The target was the PTS system cellobiose-specific transporter subunit IIA.

Target sequence: MNEKIFEISFGIIGHAGDAKSTAHEALAEAKEGNFEKARELLKEASETLNKAHRFQTELIQAEASGEKTEMGVVLVHSQDHLMTTMNFLQLAKEFVDMYEFIFKKIG

Starting binder sequence: SSAIEKFVKIAEKFDAEGIAFIILIVTAYAYGKDEDEYKFLKKAAKKRFDKEDVDIIFSLMKEMSASELFELFQELKKLVAEKQ

This is the structural model for those sequences.
Amino acid sequence: MNEKIFEISFGIIGHAGDAKSTAHEALAEAKEGNFEKARELLKEASETLNKAHRFQTELIQAEASGEKTEMGVVLVHSQDHLMTTMNFLQLAKEFVDMYEFIFKKIG
Amino acid sequence: SSAIEKFVKIAEKFDAEGIAFIILIVTAYAYGKDEDEYKFLKKAAKKRFDKEDVDIIFSLMKEMSASELFELFQELKKLVAEKQ
């Protein structure tokens, strides 16, 4: 089993997890009416998730250059983390907009 | 969707490692969804798979919404599990 594929896979899981945690913090700020801070945190979450995407690109380039690696269950699982975190981040952005809209309408 | 079914039909020809690589390509495309990413991924896929198969699956993938790409990802996971 290729140790590099595990390293890349866990890197993706770690960055996706960090991005998700930061997006949750953004939602907590938005609930308090702190929309500027919430959007700063969403930007940070997006930058962190982009680090996971860079690992994807690195692995794809290695496969394309003929470097033989084993595509294993851990890599496929890391893609679950990336896909679900990407979707959550998109929803979090919409929720921040909605909290701001509601606060302006009723506040 | 019809595009997802056609994609999976072609992917059924690949071994488990090939399908895992296709999963990586699909998820990378879903993240970026821009022309530069599409071209990069297509070039990478053509080094590993039959060029005609790649042309078809990339044409299908480009037509897919974010929701369809997520559904495709789920179907490809089922397929790789069947091959192991």
């Amino acid at each position: 089993m290729n140790e590099k594929i595990f390293e890349i896979s866990f890197g993706i899981i770690g960055h996706a997890g960090d991005a998700k945690s930061t997006a949750h913090e953004a939602l907590a700020e938005a609930k308090e009416g702190n929309f500027e801070k919430a959007r700063e945190l969403l930007k940070e979450a997006s930058e962190t998730l982009n680090k996971a995407h860079r690992f994807q690109t690195e692995l794809i380039q290695a496969e394309a250059s003929g470097e033989k690696t084993e595509m294993g269950v851990v890599l496929v699982h890391s893609q679950d983390h990336l896909m679900t975190t990407m979707n959550f981040l998109q929803l979090a952005k919409e929720f921040v907009d909605m909290y701001e809209f509601i606060f302006k309408k009723i506040g | 969707s019809s595009a997802i079914e056609k994609f999976v039909k072609i992917a059924e020809k690949f071994d488990a490692e090939g399908i895992a690589f296709i999963i990586l390509i699909v998820t990378a495309y879903a993240y970026g969804k821009d022309e530069d990413e599409y071209k990069f991924l297509k070039k990478a896929a053509k080094k590993r798979f039959d060029k005609e198969d790649v042309d078809i699956i990339f044409s299908l993938m480009k037509e897919m919404s974010a929701s369809e790409l997520f559904e495709l990802f789920q179907e490809l996971k089922k397929l790789v599990a069947e091959k192991q």

All structures and outcomes described here were computed rather than measured, and remain unverified predictions.

The first mutant combined T27S and F73H, which were predicted to boost affinity for the target. On the binder's helix 2, Ser27 kept threonine's hydrogen bonds to target Gln56 and Gln79. On helix 5, His73 lay against target Gln79, Asp80 and Met83, as phenylalanine had, and added a hydrogen bond to Asp80. That bond plausibly helped, although this mutant did not separate the swaps. Both were carried forward.

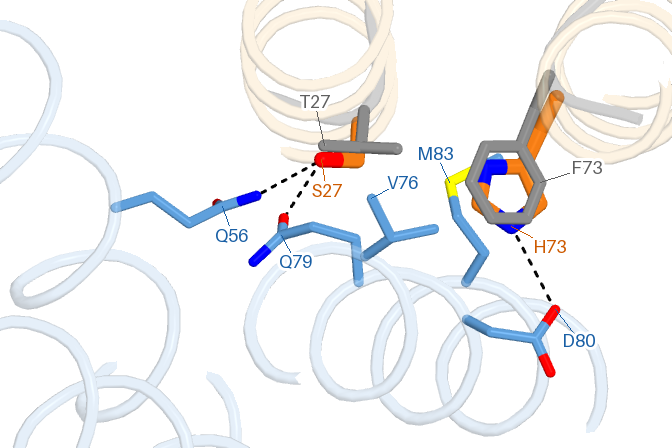
T27S and F73H, with old side chains in gray, new ones in orange, and target Gln56, Val76, Gln79, Asp80 and Met83 in blue. The close-ups each come from a single predicted structure, whose polar contacts are dashed; the text follows the consensus of the predictions, so the two can differ.

With F21E in helix 2, the binder's modelled hold loosened greatly relative to the best design so far. Phe21 had rested against target Ile60, Glu63 and Met71. Glutamate kept only the Met71 packing and brought a negative charge near Glu63, probably adding repulsion to the loss of nonpolar contact.

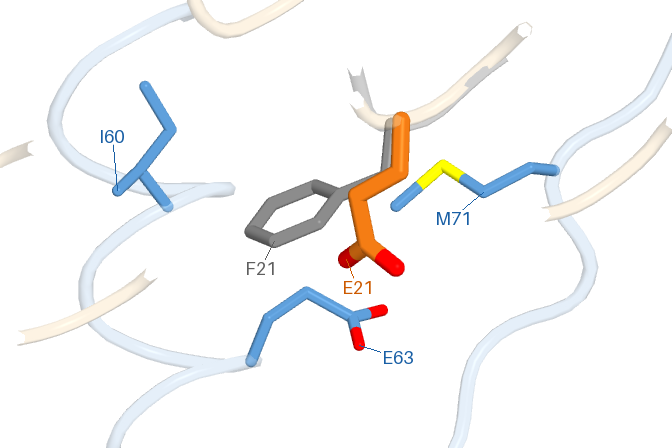
F21E beside target Ile60, Glu63 and Met71.

The predicted interaction between the target and the F21I, A28T mutant suffered badly. Binder Ile21 reached target Met71 but not Ile60 or Glu63, while binder residue 28 exchanged target Gln56 for Ile60. Hydrophobicity may not replace the reach of the phenyl ring, though Thr28 could share the blame.

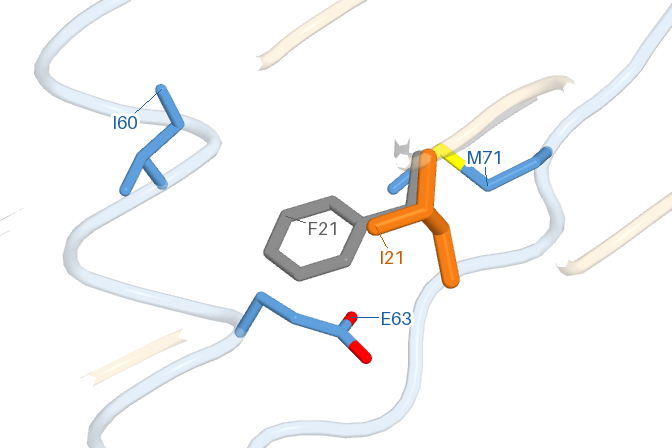
F21I with target Ile60, Glu63 and Met71.

Together, L24W and K77N severely compromised predicted affinity, and the binder could not be placed reliably on the target. Its Leu24 had nestled among target Gln56, Leu59, Ile60, Met71 and Gln79, and its Lys77 had formed a salt bridge with target Asp80. Tryptophan may have been too bulky, and neutral asparagine could not supply the charge.

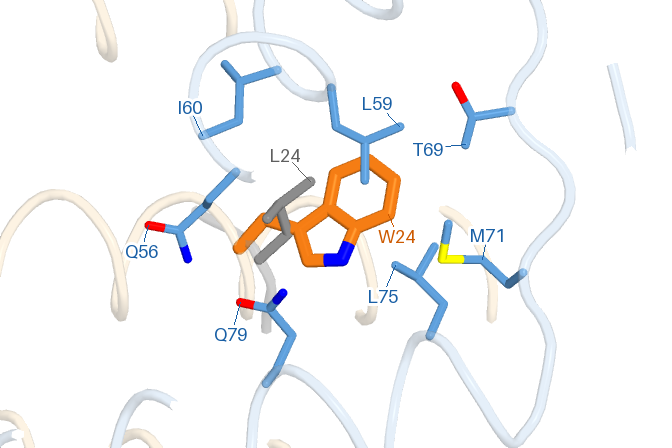
L24W amid target Gln56, Leu59, Ile60, Met71 and Gln79.

When Y31D, L69E and K77R were present, the computed hold weakened drastically, leaving no dependable binding geometry. Binder Tyr31 had contacted target Leu49, Asn50, His53 and Met86 and hydrogen-bonded to Asn50, a role that a short carboxylate was unlikely to fill. The other swaps, which charged a position at the edge of target Met83 and enlarged the partner of target Asp80, may also have contributed.

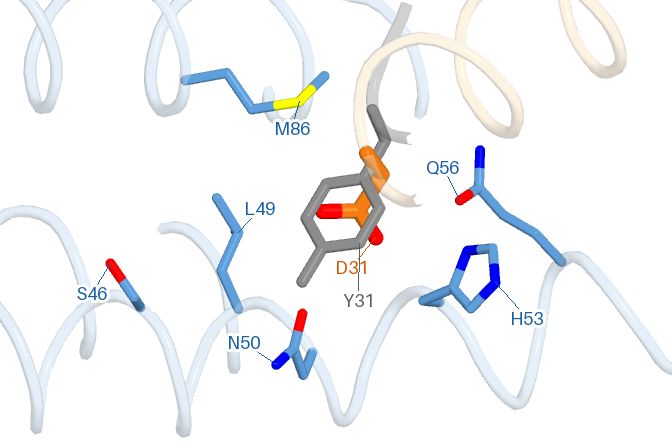
Y31D near target Leu49, Asn50, His53 and Met86.

The modelled interaction of the A20L, S27V, F70N mutant deteriorated sharply. Binder Val27 touched target Leu82 and Met83 but lacked the hydroxyl that had bonded to Gln56 and Gln79. Binder Asn70 traded contact with target Thr84 for a hydrogen bond to Asn87, and binder Leu20 stayed on target Met71. Depriving two glutamines of a polar partner was one plausible cost.

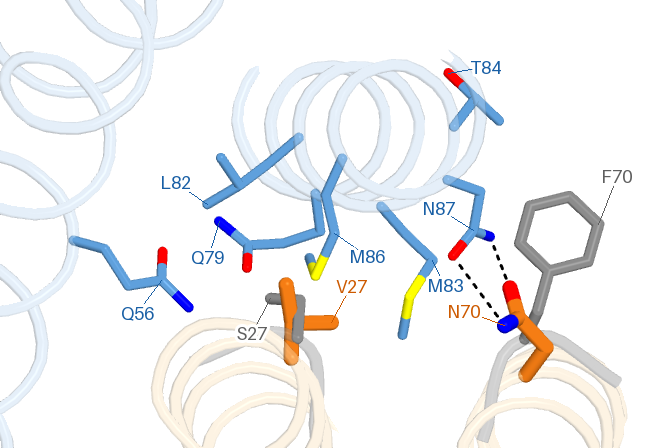
S27V and F70N with target Gln56, Gln79, Leu82, Met83, Thr84 and Asn87.

The S27I and A28Y swaps greatly reduced expected affinity, and no trustworthy complex emerged. Isoleucine likewise removed the binder's hydroxyl, while tyrosine put a large ring where alanine had sat against target Gln56. This stretch of helix 2 may lie too close to the target for such bulk.

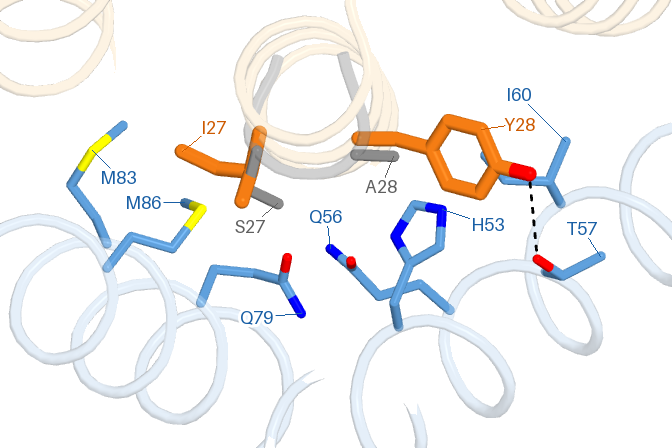
S27I and A28Y alongside target His53, Gln56, Ile60, Gln79 and Met83.

With E17S in helix 2, the binder's predicted hold tightened. Glu17 had been close to the similarly charged target Glu70, whereas serine hydrogen-bonded to the backbone of target Met71. A small, neutral, polar group apparently suited this target loop, replacing repulsion with a directed contact. The swap joined the best design so far.

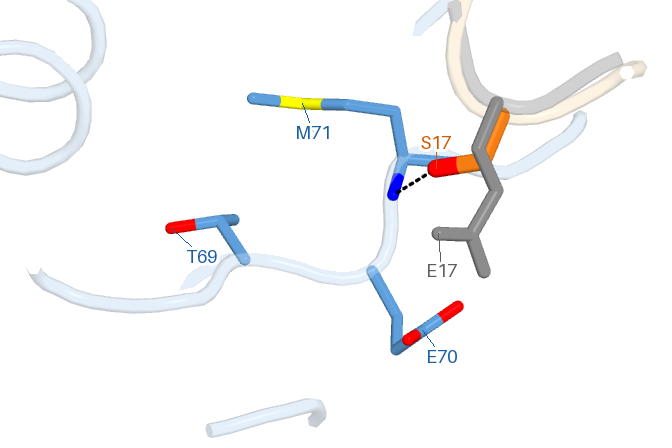
E17S beside target Thr69, Glu70 and Met71.

The computed interaction with the F40L, K47Q, H73F mutant was essentially unaffected. On the binder's helix 3, Leu40 kept target Ile60 and Gln61 but lost Thr57, and Gln47 gained hydrogen bonds to target Ala64 and Lys68. Binder Phe73 gave up the bond to target Asp80. Gains and losses may have cancelled, and the combination was not retained.

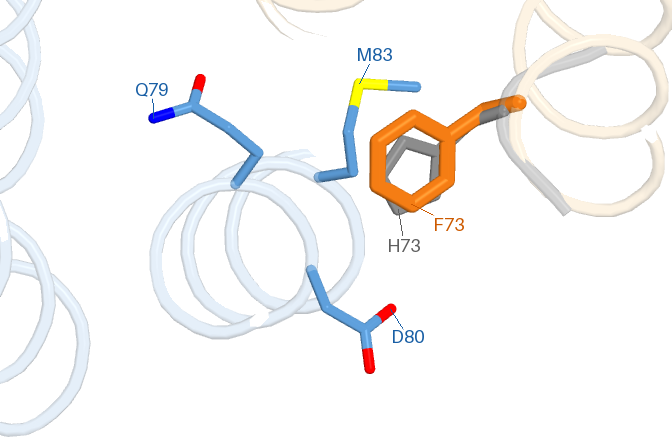
H73F with target Gln79, Asp80 and Met83.

K47N alone left predicted affinity about the same. Binder Lys47 had leaned on target Ala64; asparagine instead hydrogen-bonded to that residue's backbone and, through its own backbone, to target Lys68. These bonds may have been worth little more than the bonds to water they replaced. Lysine was kept.

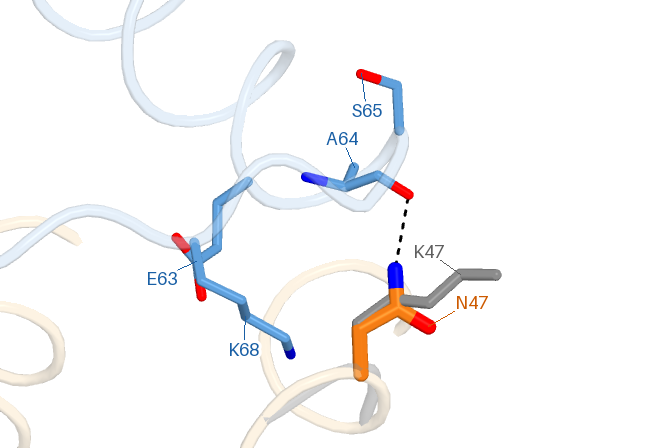
K47N near target Glu63, Ala64, Ser65 and Lys68.

Once L24H was introduced, the modelled hold slackened greatly. Binder His24 still contacted target Gln56, Leu59, Ile60 and Gln79, and even bonded to the Gln56 backbone, but binder Ser17 and Phe21 lost target Met71, and binder Ile23 lost target Val76. A rigid polar ring probably fitted this largely nonpolar site poorly and disturbed its neighbours.

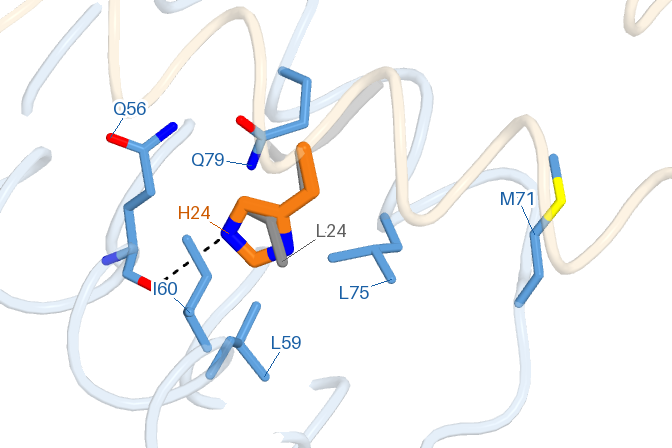
L24H among target Gln56, Leu59, Ile60, Met71 and Gln79.

The predicted interaction with the single H73F mutant suffered. Binder Phe73 preserved the packing against target Gln79, Asp80 and Met83 but could not hydrogen-bond to Asp80. This reversal isolated one of the first two swaps, and suggested that histidine's polar nitrogen added value beyond the ring's shape.

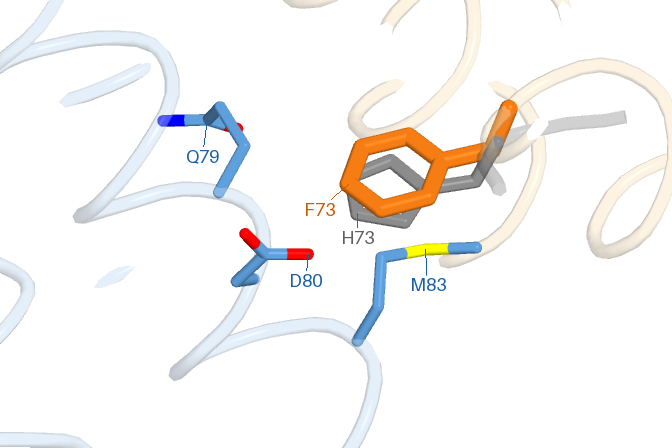
H73F against target Gln79, Asp80 and Met83.

A20G, R48P and L69F together cut computed affinity steeply. Binder Arg48 had made a salt bridge to target Glu63 and a hydrogen bond to the Thr69 backbone, and proline made neither. Binder Gly20 only grazed target Met71, while binder residue 69 remained marginal. Glycine and proline also tend to destabilize helices, which may have compounded the losses.

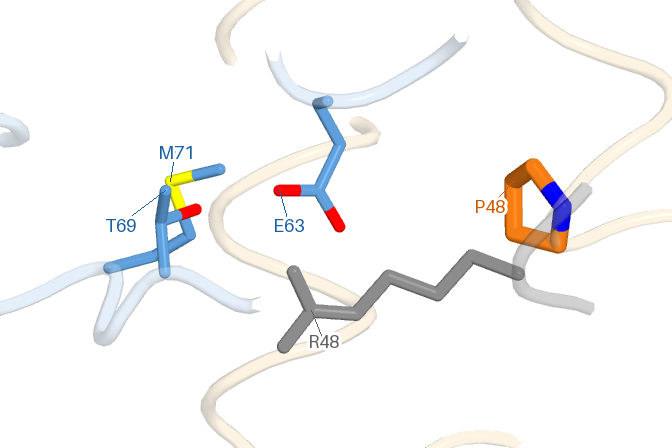
R48P with target Glu63, Thr69 and Met71.

With G32S, F40L and V80A in place, the binder's expected hold strengthened. Its Ser32 brushed target His53, its Leu40 kept target Ile60 and Gln61 while releasing Thr57, and its Ala80 lost a faint contact with target Val76. Binder Lys43 and Ala44 newly met target Ala64 and Glu63, respectively, as in the earlier mutant containing F40L. The smaller leucine may have let helix 3 settle closer, but no swap could be credited individually. All three entered the best design so far.

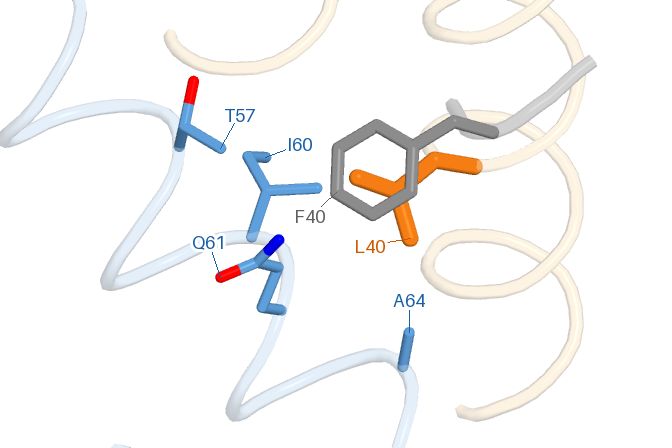
F40L beside target Thr57, Ile60, Gln61 and Ala64.

The modelled interaction of the S17D, R48S mutant was much poorer. Binder Asp17 restored a negative charge near target Glu70 and lost the bond to the Met71 backbone, while binder Ser48 could not form the salt bridge to target Glu63. Both swaps made the binder more negative opposite an acidic surface, a likely reason for the decline.

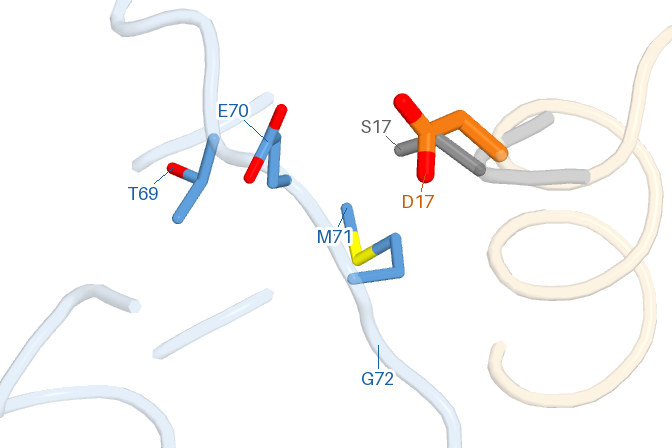
S17D near target Thr69, Glu70, Met71 and Gly72.

The F21W swap lowered predicted affinity. Tryptophan touched target Glu63 and Met71 just as phenylalanine had, but binder Ser17 lost its bond to target Met71, and binder Lys47 left target Ala64. The larger ring seemed to be accommodated at the expense of surrounding contacts.

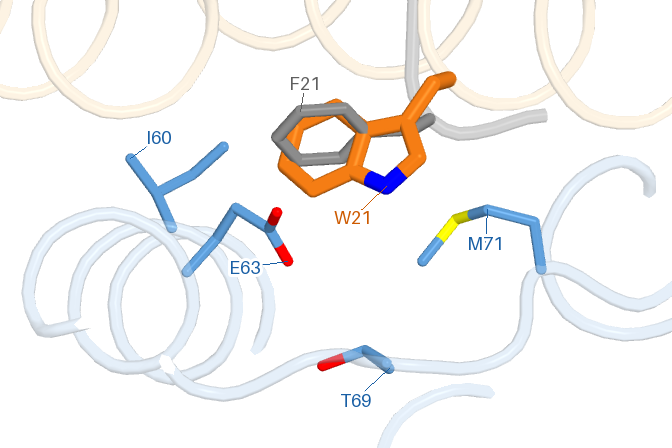
F21W with target Ile60, Glu63, Thr69 and Met71.

Given A20L and K47T, the computed hold loosened greatly. Binder Leu20 extended beyond target Met71 to Gly72 and Val76, and binder Thr47 exchanged target Ala64 for hydrogen bonds to Lys68. However, binder Ser17 and Leu24 lost target Met71, and binder Arg48 came near the positive target Lys68. Leucine may have wedged helix 2 away, though its effect was not isolated.

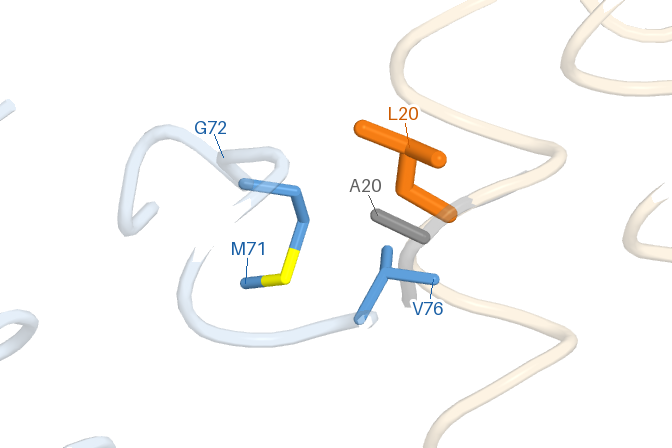
A20L against target Met71, Gly72 and Val76.

The predicted interaction with the A20Y, Y31T, L41Q mutant suffered heavily. Binder Tyr20 also reached target Gly72 and Val76, and the binder's Ser17 hydrogen bond again disappeared. Binder Thr31 bonded to target Gln56 but no longer reached Leu49 or Asn50, and binder Gln41 scarcely met target Ile60, where leucine had packed. Crowding and lost nonpolar contact could both have mattered.

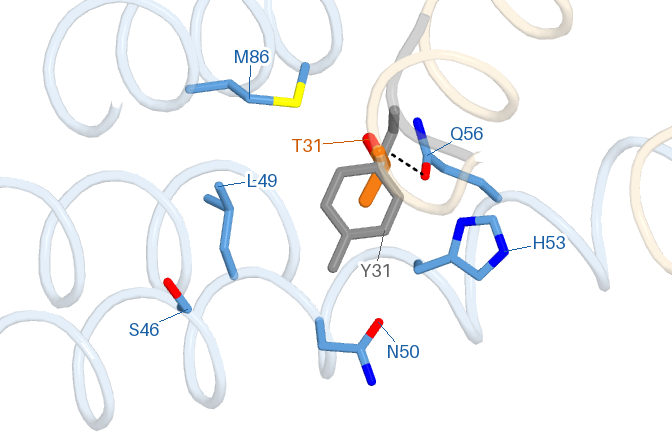
Y31T among target Leu49, Asn50, His53, Gln56 and Met86.

The K77H swap compromised modelled affinity. Binder His77 lay against target Val76 and Asp80, but the salt bridge vanished, as did the hydrogen bond from binder His73 to target Asp80. Histidine, shorter and mostly neutral, was probably a poorer partner than lysine for this carboxylate.

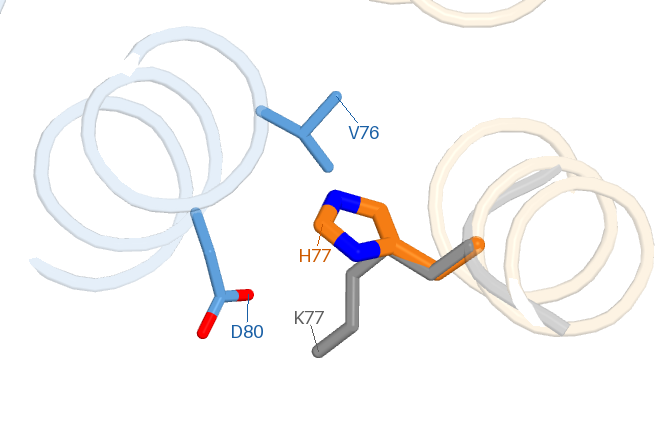
K77H beside target Val76 and Asp80.

The best design overall carried E17S, T27S, G32S, F40L, F73H and V80A. It was predicted to bind far better than the starting design, with a confidently modelled interface.

Final binder sequence: SSAIEKFVKIAEKFDASGIAFIILIVSAYAYSKDEDEYKLLKKAAKKRFDKEDVDIIFSLMKEMSASELFELHQELKKLAAEKQ

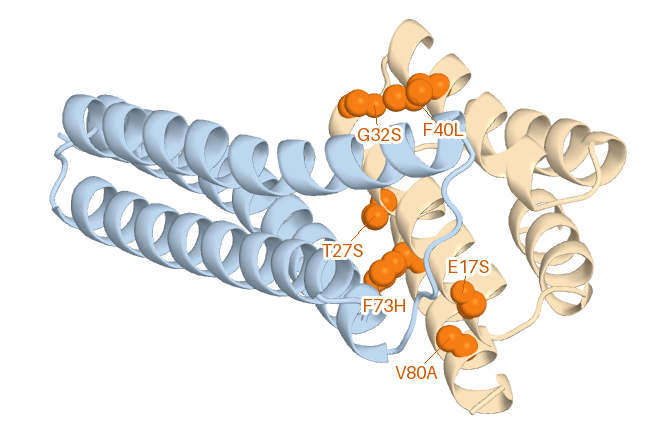
The final complex, with the target in pale blue, the binder in pale orange and side chains that differ from the start as orange spheres.

Taken together, the predictions favored a closely fitted helix 2 on the binder. This meant a neutral serine at 17 for the target's Met71 backbone, a small alanine at 20, phenylalanine at 21, and leucine at 24 against target Leu59 and Ile60. Further along, they favored a small hydroxyl side chain at binder position 27 for target Gln56 and Gln79, and tyrosine at 31 to span target Leu49, Asn50, His53 and Met86. On binder helix 3, the preferred design had leucines at 40 and 41 over target Ile60 and arginine at 48 opposite target Glu63. On helix 5, His73 and Lys77 jointly engaged target Asp80. Single swaps supported the choices at binder positions 17, 21, 24, 73 and 77, whereas the others rested on combined mutants.

The predictions disfavored acidic side chains facing target Glu63 or Glu70, a polar ring at binder position 24, extra bulk along the contact face of helix 2, and the loss of either salt bridge. New hydrogen bonds did not by themselves ensure better predicted binding, particularly when established contacts were lost nearby.